Target, a plasmid protein from Enterobacterales: MKKVENSLLIMVAILILSGCKEEVKSYAWYSEHQEETYQTYKKCKEKGEGGNNCNNAYRAAVNFSNELLYPKEVSDKFTALLK

Starting antibody Fv, with heavy chain (HC) and light chain (LC) each numbered sequentially: VH: QVQLQQSDAELVKPGASVKISCKASGYTFTNYHMHWAKQKPEQGLEWIGYIAPSSGSTKYNEKFKGKATLTADKSSSTAYMQLNSLTSEDSAVYFCKRSPMAHWGQGTTLTVSS VL: DIQMTQSPASLSVSVGETVTITCRASENINNNLAWYQQKQGKSPQLLVYAADNLADGVPSRFSGSGSGTQYSLKINSLQSEDFGSYYCQHYYVFPLTFGGGTRLEIK

A model of the two together, with the target as the first chain:
């Protein structure tokens, strides 16, 4: 009984720690967070990663590179990132 | 949390000028254009223009050139719109709005009345 | 200038019905389109951006669709809190322009 209860507590702790993995953010969320978008897509590009989080960051980065919508300092930074 | 707090309603006489403020918080003020829009009672929305607070660069709808002047103060994170030579046609609610994932100010009602 | 033609101008419907509002651009706007909801006496609130992306916190009964020059906002299973005015706006080139609006009234 004690060993089974201790093993259950350890498994719960492991599940809690696994639940602390990097959260997937929406395209809408990235559109509100320029620095996080930049860093996330930079990592995705460097590692050749895909998936929803990277795709969402990419779409937001493309939007931030639009000089009609964002100041030149922002649009130039993201244009450079996307090349 | 992004907030755009606009100045209070204004009641003014024809020929006067007003300056409406829009104080931004919850984001980096210089990372976004600040747009302004006009909404007359029972009518739709019109885009006035934007300012890039980082540089002071502006773009205006041709309809509002000479009527509106957009400025920004980076130190207070506040955008301003001055409206000149007011007539009853300028009576409206004016909004500031952050582009393009739009956060809107609460609106400032301008009444131009003799 | 790109003109946005929005229809219908007004609509009176019952709770639970499905509503479709359309917005036609005079030129291709390449999905650079937003939808806003404005309740009486309030500022507009973003519902949809990039034609079909739902803003955070917007109920899933709202959806956007379309491409090129023709776009739609759909509200499934209308709720009483959905009445108000709806506007489309393009952000493709300057000047930015809005549709004329749709007043949605609940019977």
């Amino acid at each position: 009984m004690k060993k089974v209860e201790n093993s259950l507590l350890i498994m719960v702790a492991i599940l809690i720690l696994s639940g602390c993995k990097e959260e997937v953010k929406s395209y809408a969320w990235y559109s509100e967070h320029q620095e996080e978008t930049y860093q996330t897509y930079k990592k995705c590009k460097e590692k050749g990663e895909g998936g929803n989080n990277c795709n969402n960051a990419y779409r937001a980065a493309v939007n931030f590179s639009n000089e009609l919508l964002y100041p030149k300092e922002v649009s130039d930074k993201f244009t450079a990132l996307l090349k | 949390q992004v907030q755009l707090q606009q100045s209070d309603a204004e009641l003014v006489k024809p020929g006067a000028s007003v300056k409406i403020s829009c104080k931004a918080s919850g984001y980096t003020f210089t990372n976004y254009h600040m747009h302004w829009a006009k909404q007359k009672p029972e009518q739709g929305l019109e885009w006035i223009g934007y300012i890039a607070p980082s540089s002071g660069s502006t773009k205006y709808n041709e309809k509002f050139k000479g009527k509106a002047t957009l400025t920004a103060d980076k130190s207070s994170s506040t955008a301003y719109m001055q409206l000149n030579s007011l007539t009853s046609e300028d009576s409206a609610v004016y909004f500031c709005k952050r582009s393009p994932m739009a956060h809107w100010g609460q609106g400032t009602t301008l009444t131009v009345s003799s | 200038d790109i003109q946005m033609t929005q229809s219908p101008a007004s609509l009176s419907v019952s709770v639970g019905e499905t509503v479709t509002i359309t917005c036609r651009a005079s030129e291709n706007i390449n999905n650079n389109l937003a939808w806003y909801q404005q309740k009486q006496g309030k500022s507009p609130q973003l519902l949809v951006y990039a034609a079909d992306n739902l803003a955070d916190g917007v109920p899933s009964r709202f959806s956007g669709s379309g491409s090129g020059t023709q776009y739609s906002l759909k509200i499934n299973s209308l709720q009483s809190e959905d009445f108000g005015s709806y506007y489309c706006q393009h952000y493709y080139v300057f000047p930015l322009t809005f549709g004329g609006g749709t007043r949605l009234e609940i019977k």

All structures and binding outcomes here are computed predictions, not measurements.

## Candidate 1

Would HC S54M with LC V93R likely compromise the binder's hold on the target?

Prediction: Unlikely; the hold probably stays about the same. In CDR-H2, serine hydrogen-bonds to target E73, whereas methionine rests against it, so that bond appears replaceable. LC position 93 only grazes target L68 with either side chain. The starting design remains the baseline.

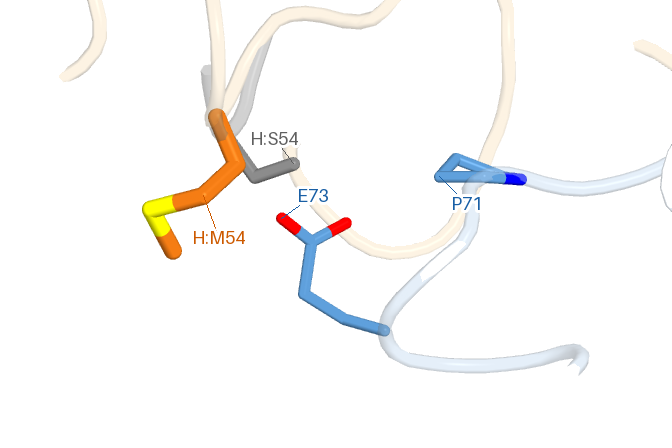
HC S54M near target P71 and E73, with the old side chain gray, the new one orange and target residues blue. Here and below, any dashes link polar atoms that lie close in one sampled model; the text follows the consensus of the predictions, so the two can differ.

## Candidate 2

Which label fits HC M101Y: beneficial, detrimental or neutral?

Prediction: Neutral. The CDR-H3 methionine lies against target S31, while tyrosine only brushes target S31 and N63. Another large side chain seems acceptable here but offers no advantage, so the baseline stands.

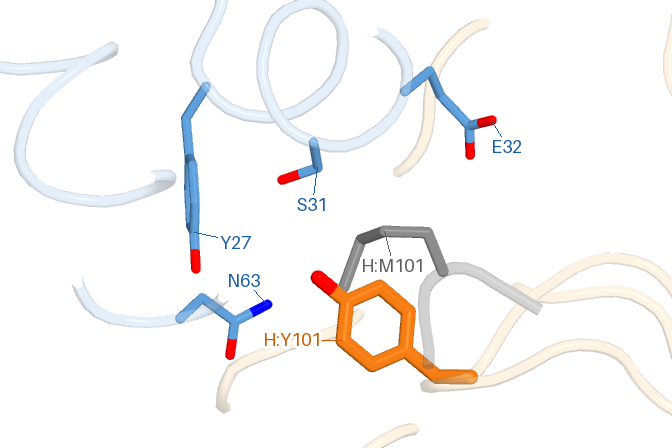
HC M101Y with target Y27, S31, E32 and N63.

## Candidate 3

Does HC Y32G damage binding to the target?

Prediction: It does; binding is expected to suffer severely. The CDR-H1 tyrosine sits against target Q34 and Y70, and without it no reliable bound arrangement emerges. Glycine removes the whole side chain and adds backbone flexibility, either of which could explain the loss. Tyrosine stays.

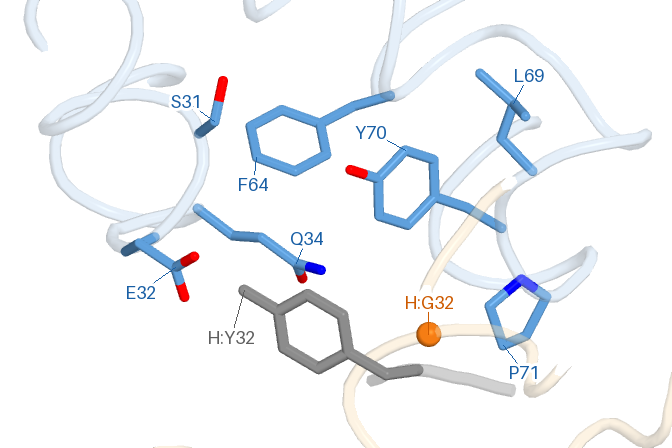
HC Y32G with target Q34, Y70 and their neighbours.

## Candidate 4

Would HC N31T with HC R98Y likely compromise the hold on the target?

Prediction: Yes, they likely weaken it. HC N31 hydrogen-bonds to target Q34 and contacts target V74, while HC R98 in CDR-H3 forms a salt bridge with target E32. Threonine has different bonding geometry and tyrosine lacks the positive charge, so either could be responsible. The candidate's placement is uncertain, and both changes are dropped.

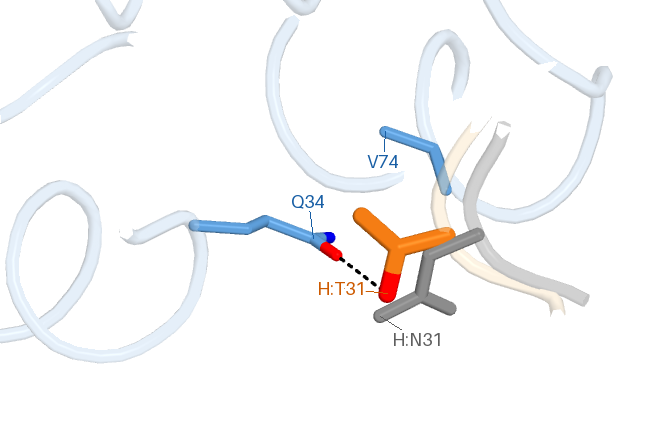
HC N31T with target Q34 and V74.

## Candidate 5

Is HC S54T with LC L54I beneficial, detrimental or neutral?

Prediction: Neutral. Threonine keeps a hydroxyl, yet it leans on target E73 without serine's hydrogen bond, again suggesting that bond is dispensable. In CDR-L2, isoleucine skims target A28 just as leucine does. Neither change is kept.

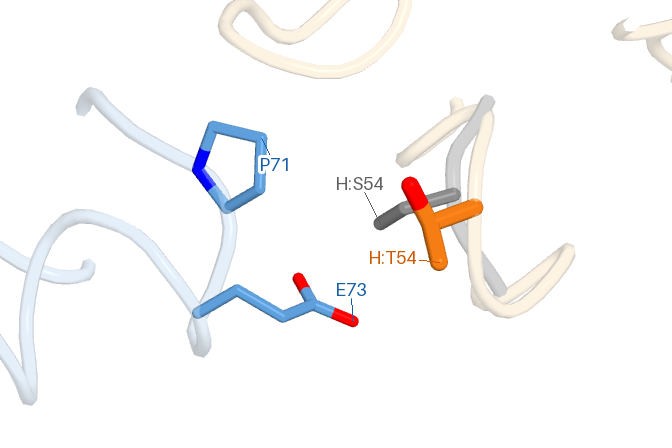
HC S54T with target P71 and E73.

## Candidate 6

Do HC Y32K and HC S54D together damage binding?

Prediction: They do; modelled binding deteriorates sharply, with no dependable pose. Lysine removes the ring lying against target Q34 and Y70. Aspartate puts a negative charge where serine bonds to the acidic target E73, which may cause repulsion. Their effects cannot be separated, and the baseline stands.

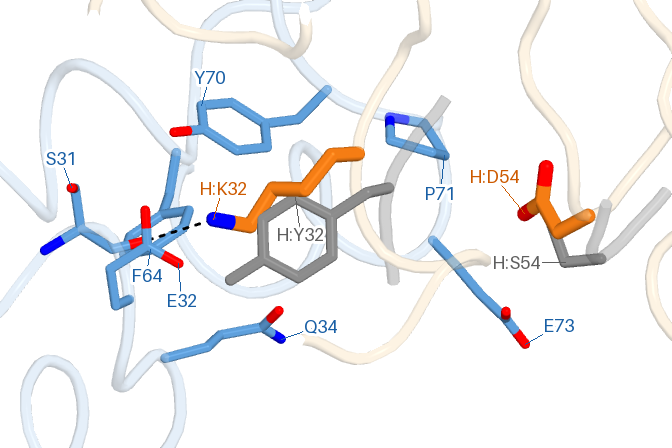
HC Y32K and HC S54D with target Q34, Y70, E73 and their neighbours.

## Candidate 7

Would LC N53T with LC F94Y likely compromise the hold on the target?

Prediction: Unlikely; the hold would probably tighten. In CDR-L3, tyrosine preserves phenylalanine's contact with target L68 and adds a hydrogen bond to its backbone, a plausible use for the extra hydroxyl. In CDR-L2, threonine stays against target Y27 but gives up asparagine's bond to target R59. The framework residue LC Y49 also switches its hydrogen bond from the backbone of target A28 to target S31. Neither change can be credited alone, and both enter the baseline.

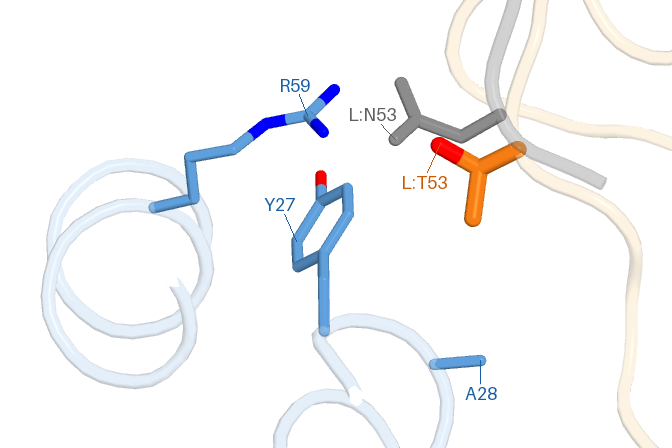
LC N53T with target Y27, A28 and R59.

## Candidate 8

Which label fits HC Y32S with LC L54F: beneficial, detrimental or neutral?

Prediction: Detrimental, by a wide margin. The complex can no longer be modelled with confidence. Serine offers a hydroxyl but no ring to cover target Q34 and Y70, while phenylalanine adds bulk where leucine hardly meets target A28. Candidate 3 makes the missing ring the likelier cause. Both changes are discarded.

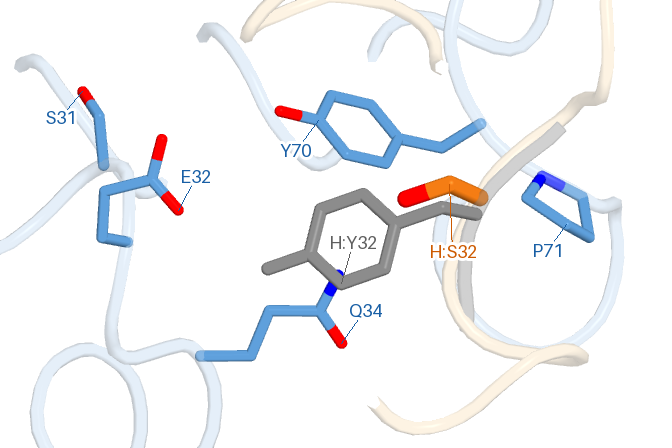
HC Y32S with target Q34, Y70 and their neighbours.

## Candidate 9

Does HC H33L with HC S54Y damage binding to the target?

Prediction: It doesn't; binding is expected to improve. In this baseline, the CDR-H1 histidine contacts target Y70 and P71, and leucine reaches target L69 as well. A nonpolar side chain plausibly suits that largely hydrophobic loop. At HC position 54, tyrosine replaces the hydrogen bond to target E73 with surface contact. The pair prevails although LC Y49 loses its bond to target S31 and LC D52 loses a salt bridge with target R59. Both changes are carried forward, their separate contributions unknown.

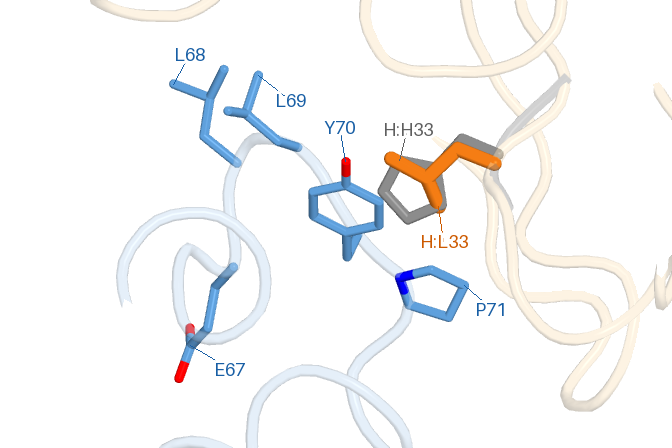
HC H33L with target L69, Y70, P71 and their neighbours.

## Candidate 10

Would HC L33W with HC A52F likely compromise the hold on the target?

Prediction: Yes, and probably severely. Leucine fits against target L69, Y70 and P71, while the CDR-H2 alanine just reaches target P71. Two bulky aromatics beside the same loop may overcrowd it, but no trustworthy pose is available to confirm this or single out either one. The baseline stands.

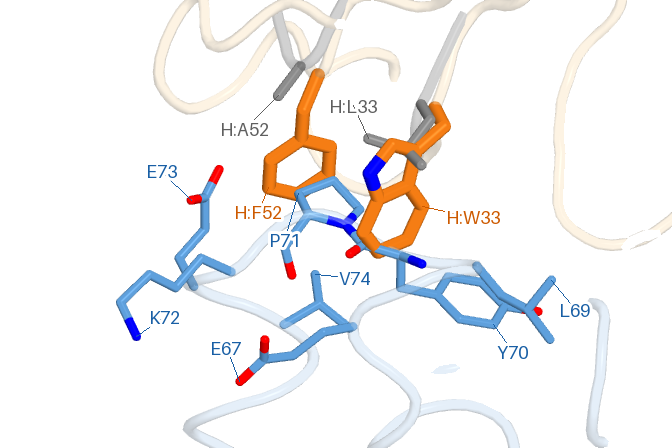
HC L33W and HC A52F laid onto the baseline's pose, with target L69, Y70, P71 and their neighbours.

## Candidate 11

Is HC P100V with LC Y49W beneficial, detrimental or neutral?

Prediction: Detrimental. The CDR-H3 proline nestles against target L69 and Y70, whereas valine retains only a faint contact with target L69. Tryptophan extends the LC position 49 contact from target Y27 to target S31 and N63, and HC M101 now meets target Y70. Losing proline's fit or rigidity may outweigh those additions, though tryptophan could also be at fault. Neither change is kept.

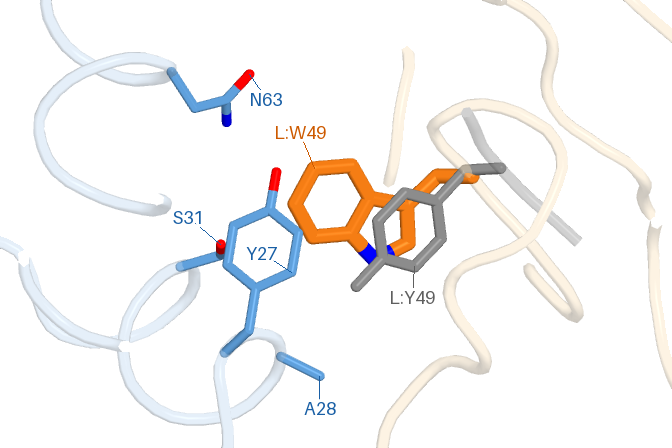
LC Y49W with target Y27, A28, S31 and N63.

## Candidate 12

Does LC L96G damage binding to the target?

Prediction: It doesn't; computed binding is about stable. This CDR-L3 position is only marginally in contact with target L68 before and after, but the pose shifts. HC H35 and HC W47 now meet target L68, with the histidine bonding to its backbone, while HC N31 and HC Y32 lose contacts with target Q34. Gains and losses appear to cancel, and leucine stays.

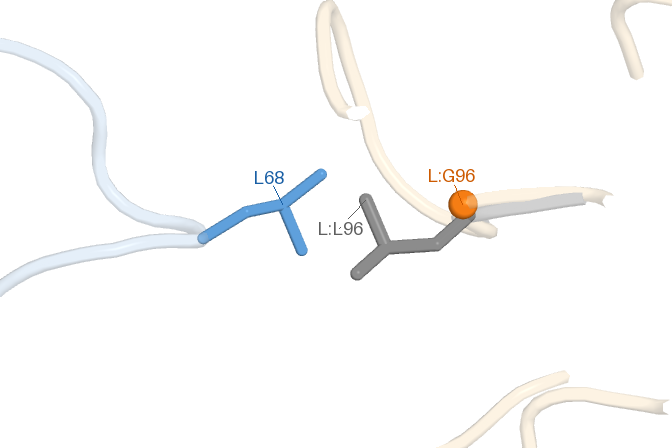
LC L96G with target L68, showing the old binder laid onto the new pose.

## Candidate 13

Would LC T53L likely compromise the hold on the target?

Prediction: Yes, it likely weakens the hold. Threonine and leucine each make only glancing contact with target R59, so the contacts do not explain the decline. Threonine is retained.

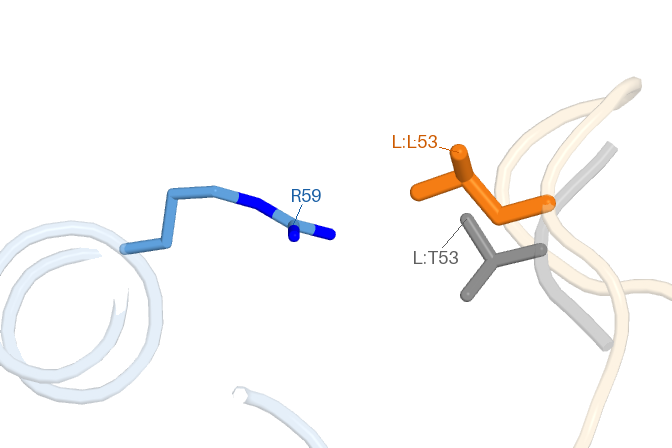
LC T53L with target R59.

## Candidate 14

Which label fits HC Y32L with LC D56F: beneficial, detrimental or neutral?

Prediction: Strongly detrimental. No credible bound structure emerges. Leucine is hydrophobic but lacks the flat ring and hydroxyl that tyrosine presents to target Q34 and Y70. Phenylalanine replaces a CDR-L2 aspartate at the fringe of target S26, A28 and W29. Earlier results point toward the tyrosine loss, without clearing the other change. The baseline stands.

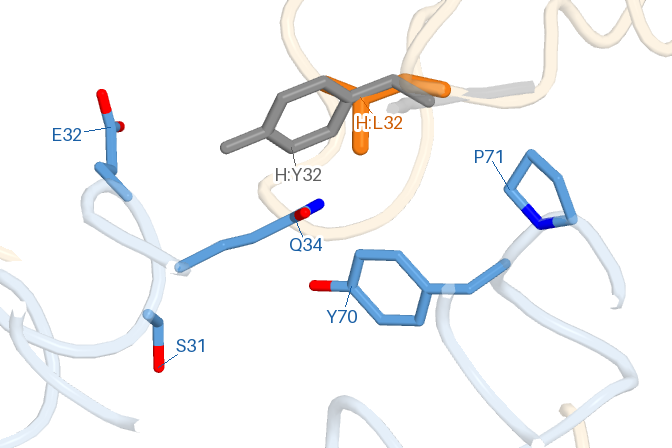
HC Y32L with target Q34, Y70 and their neighbours.

## Candidate 15

Does HC L33F damage binding to the target?

Prediction: It doesn't; modelled binding improves. Phenylalanine contacts target L69, Y70 and P71 just as leucine does, but its broad ring may fit the tyrosine and proline surfaces more closely. LC Y49 regains its hydrogen bond to target S31, while HC S99 loses one to the backbone of target L69. Made alone, this change earns the credit and joins the baseline.

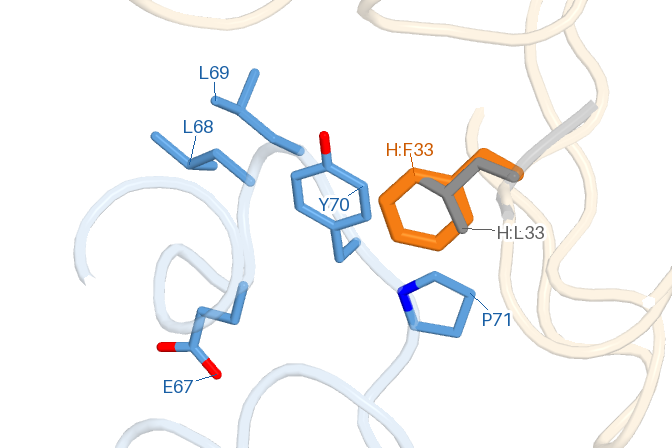
HC L33F with target L69, Y70, P71 and their neighbours.

## Candidate 16

Would LC A50W with LC Y92W likely compromise the hold on the target?

Prediction: Yes, the hold probably loosens. The CDR-L2 alanine scarcely reaches target Y27 and R59, whereas tryptophan presses against and hydrogen-bonds to target Y27 and N63. LC position 92 remains at the edge of target L68. The added contacts do not account for the poorer result, and both changes are dropped.

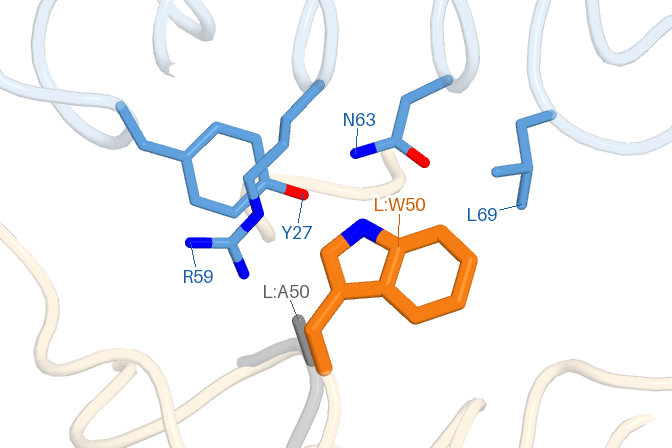
LC A50W with target Y27, R59, N63 and L69.

## Candidate 17

Is HC Y32F with LC T53N beneficial, detrimental or neutral?

Prediction: Detrimental. Phenylalanine keeps the contact with target Y70 but loses target Q34, suggesting a role for tyrosine's hydroxyl. Asparagine stays against target Y27 and restores the bond to target R59, while LC Y49 switches its bond from target S31 back to the backbone of target A28. Either change could cause the decline, and neither is kept.

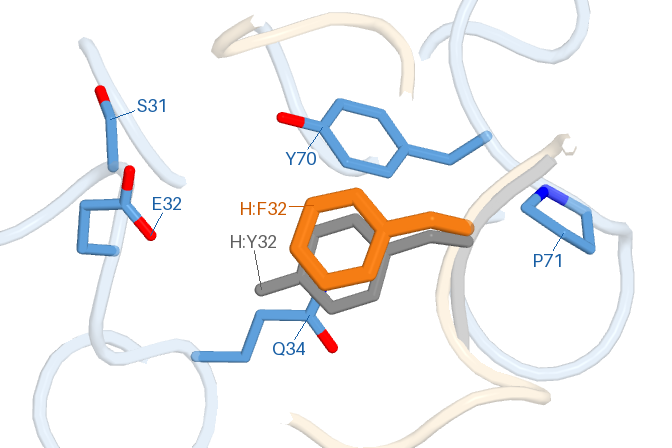
HC Y32F with target Q34, Y70 and their neighbours.

## Candidate 18

Does HC M101S damage binding to the target?

Prediction: It does; binding is expected to suffer greatly. Methionine lies across target S31 and E32, while serine only hydrogen-bonds to target E32. Since tyrosine is tolerated in candidate 2, this position seems to need bulk that a polar bond cannot replace. Methionine stays.

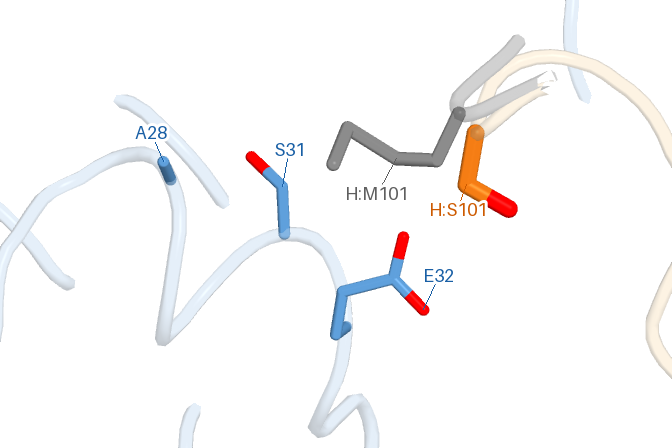
HC M101S with target A28, S31 and E32.

## The resulting design

Candidate 15 is the best overall, carrying HC H33F, HC S54Y, LC N53T and LC F94Y. Its predicted binding is far better than the starting design's, with moderate confidence in the interface.

Final sequence: VH: QVQLQQSDAELVKPGASVKISCKASGYTFTNYFMHWAKQKPEQGLEWIGYIAPYSGSTKYNEKFKGKATLTADKSSSTAYMQLNSLTSEDSAVYFCKRSPMAHWGQGTTLTVSS VL: DIQMTQSPASLSVSVGETVTITCRASENINNNLAWYQQKQGKSPQLLVYAADTLADGVPSRFSGSGSGTQYSLKINSLQSEDFGSYYCQHYYVYPLTFGGGTRLEIK

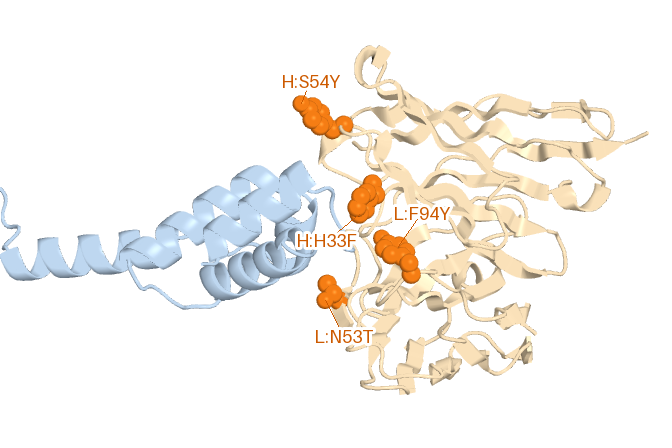
The final complex, with the target pale blue, the binder pale orange and side chains that differ from the start as orange spheres.

## What the target wants

The predictions favor ring-shaped side chains around the target loop from L68 to P71. HC F33 covers target L69 to P71, HC P100 meets target Y70, LC Y91 meets target L69, and LC Y94 contacts target L68 and bonds to its backbone. HC Y32 spans target Q34 and Y70, and every candidate replacing it fares worse, most severely when the ring goes.

Along the target's Y27 to Q34 helix, they favor a large side chain at HC position 101, with LC Y49 and LC T53 against target Y27. They also support keeping the polar partners: HC N31 for target Q34 and HC R98 for target E32, although these are only tested together. HC position 54 accepts varied uncharged residues beside target E73.

The predictions argue against shrinking HC Y32 or HC M101 and against leucine at LC position 53. Paired changes also suggest caution with an acid beside target E73, two bulky additions around target P71, and tryptophan at LC position 49 or 50, where extra contacts come with weaker predicted binding.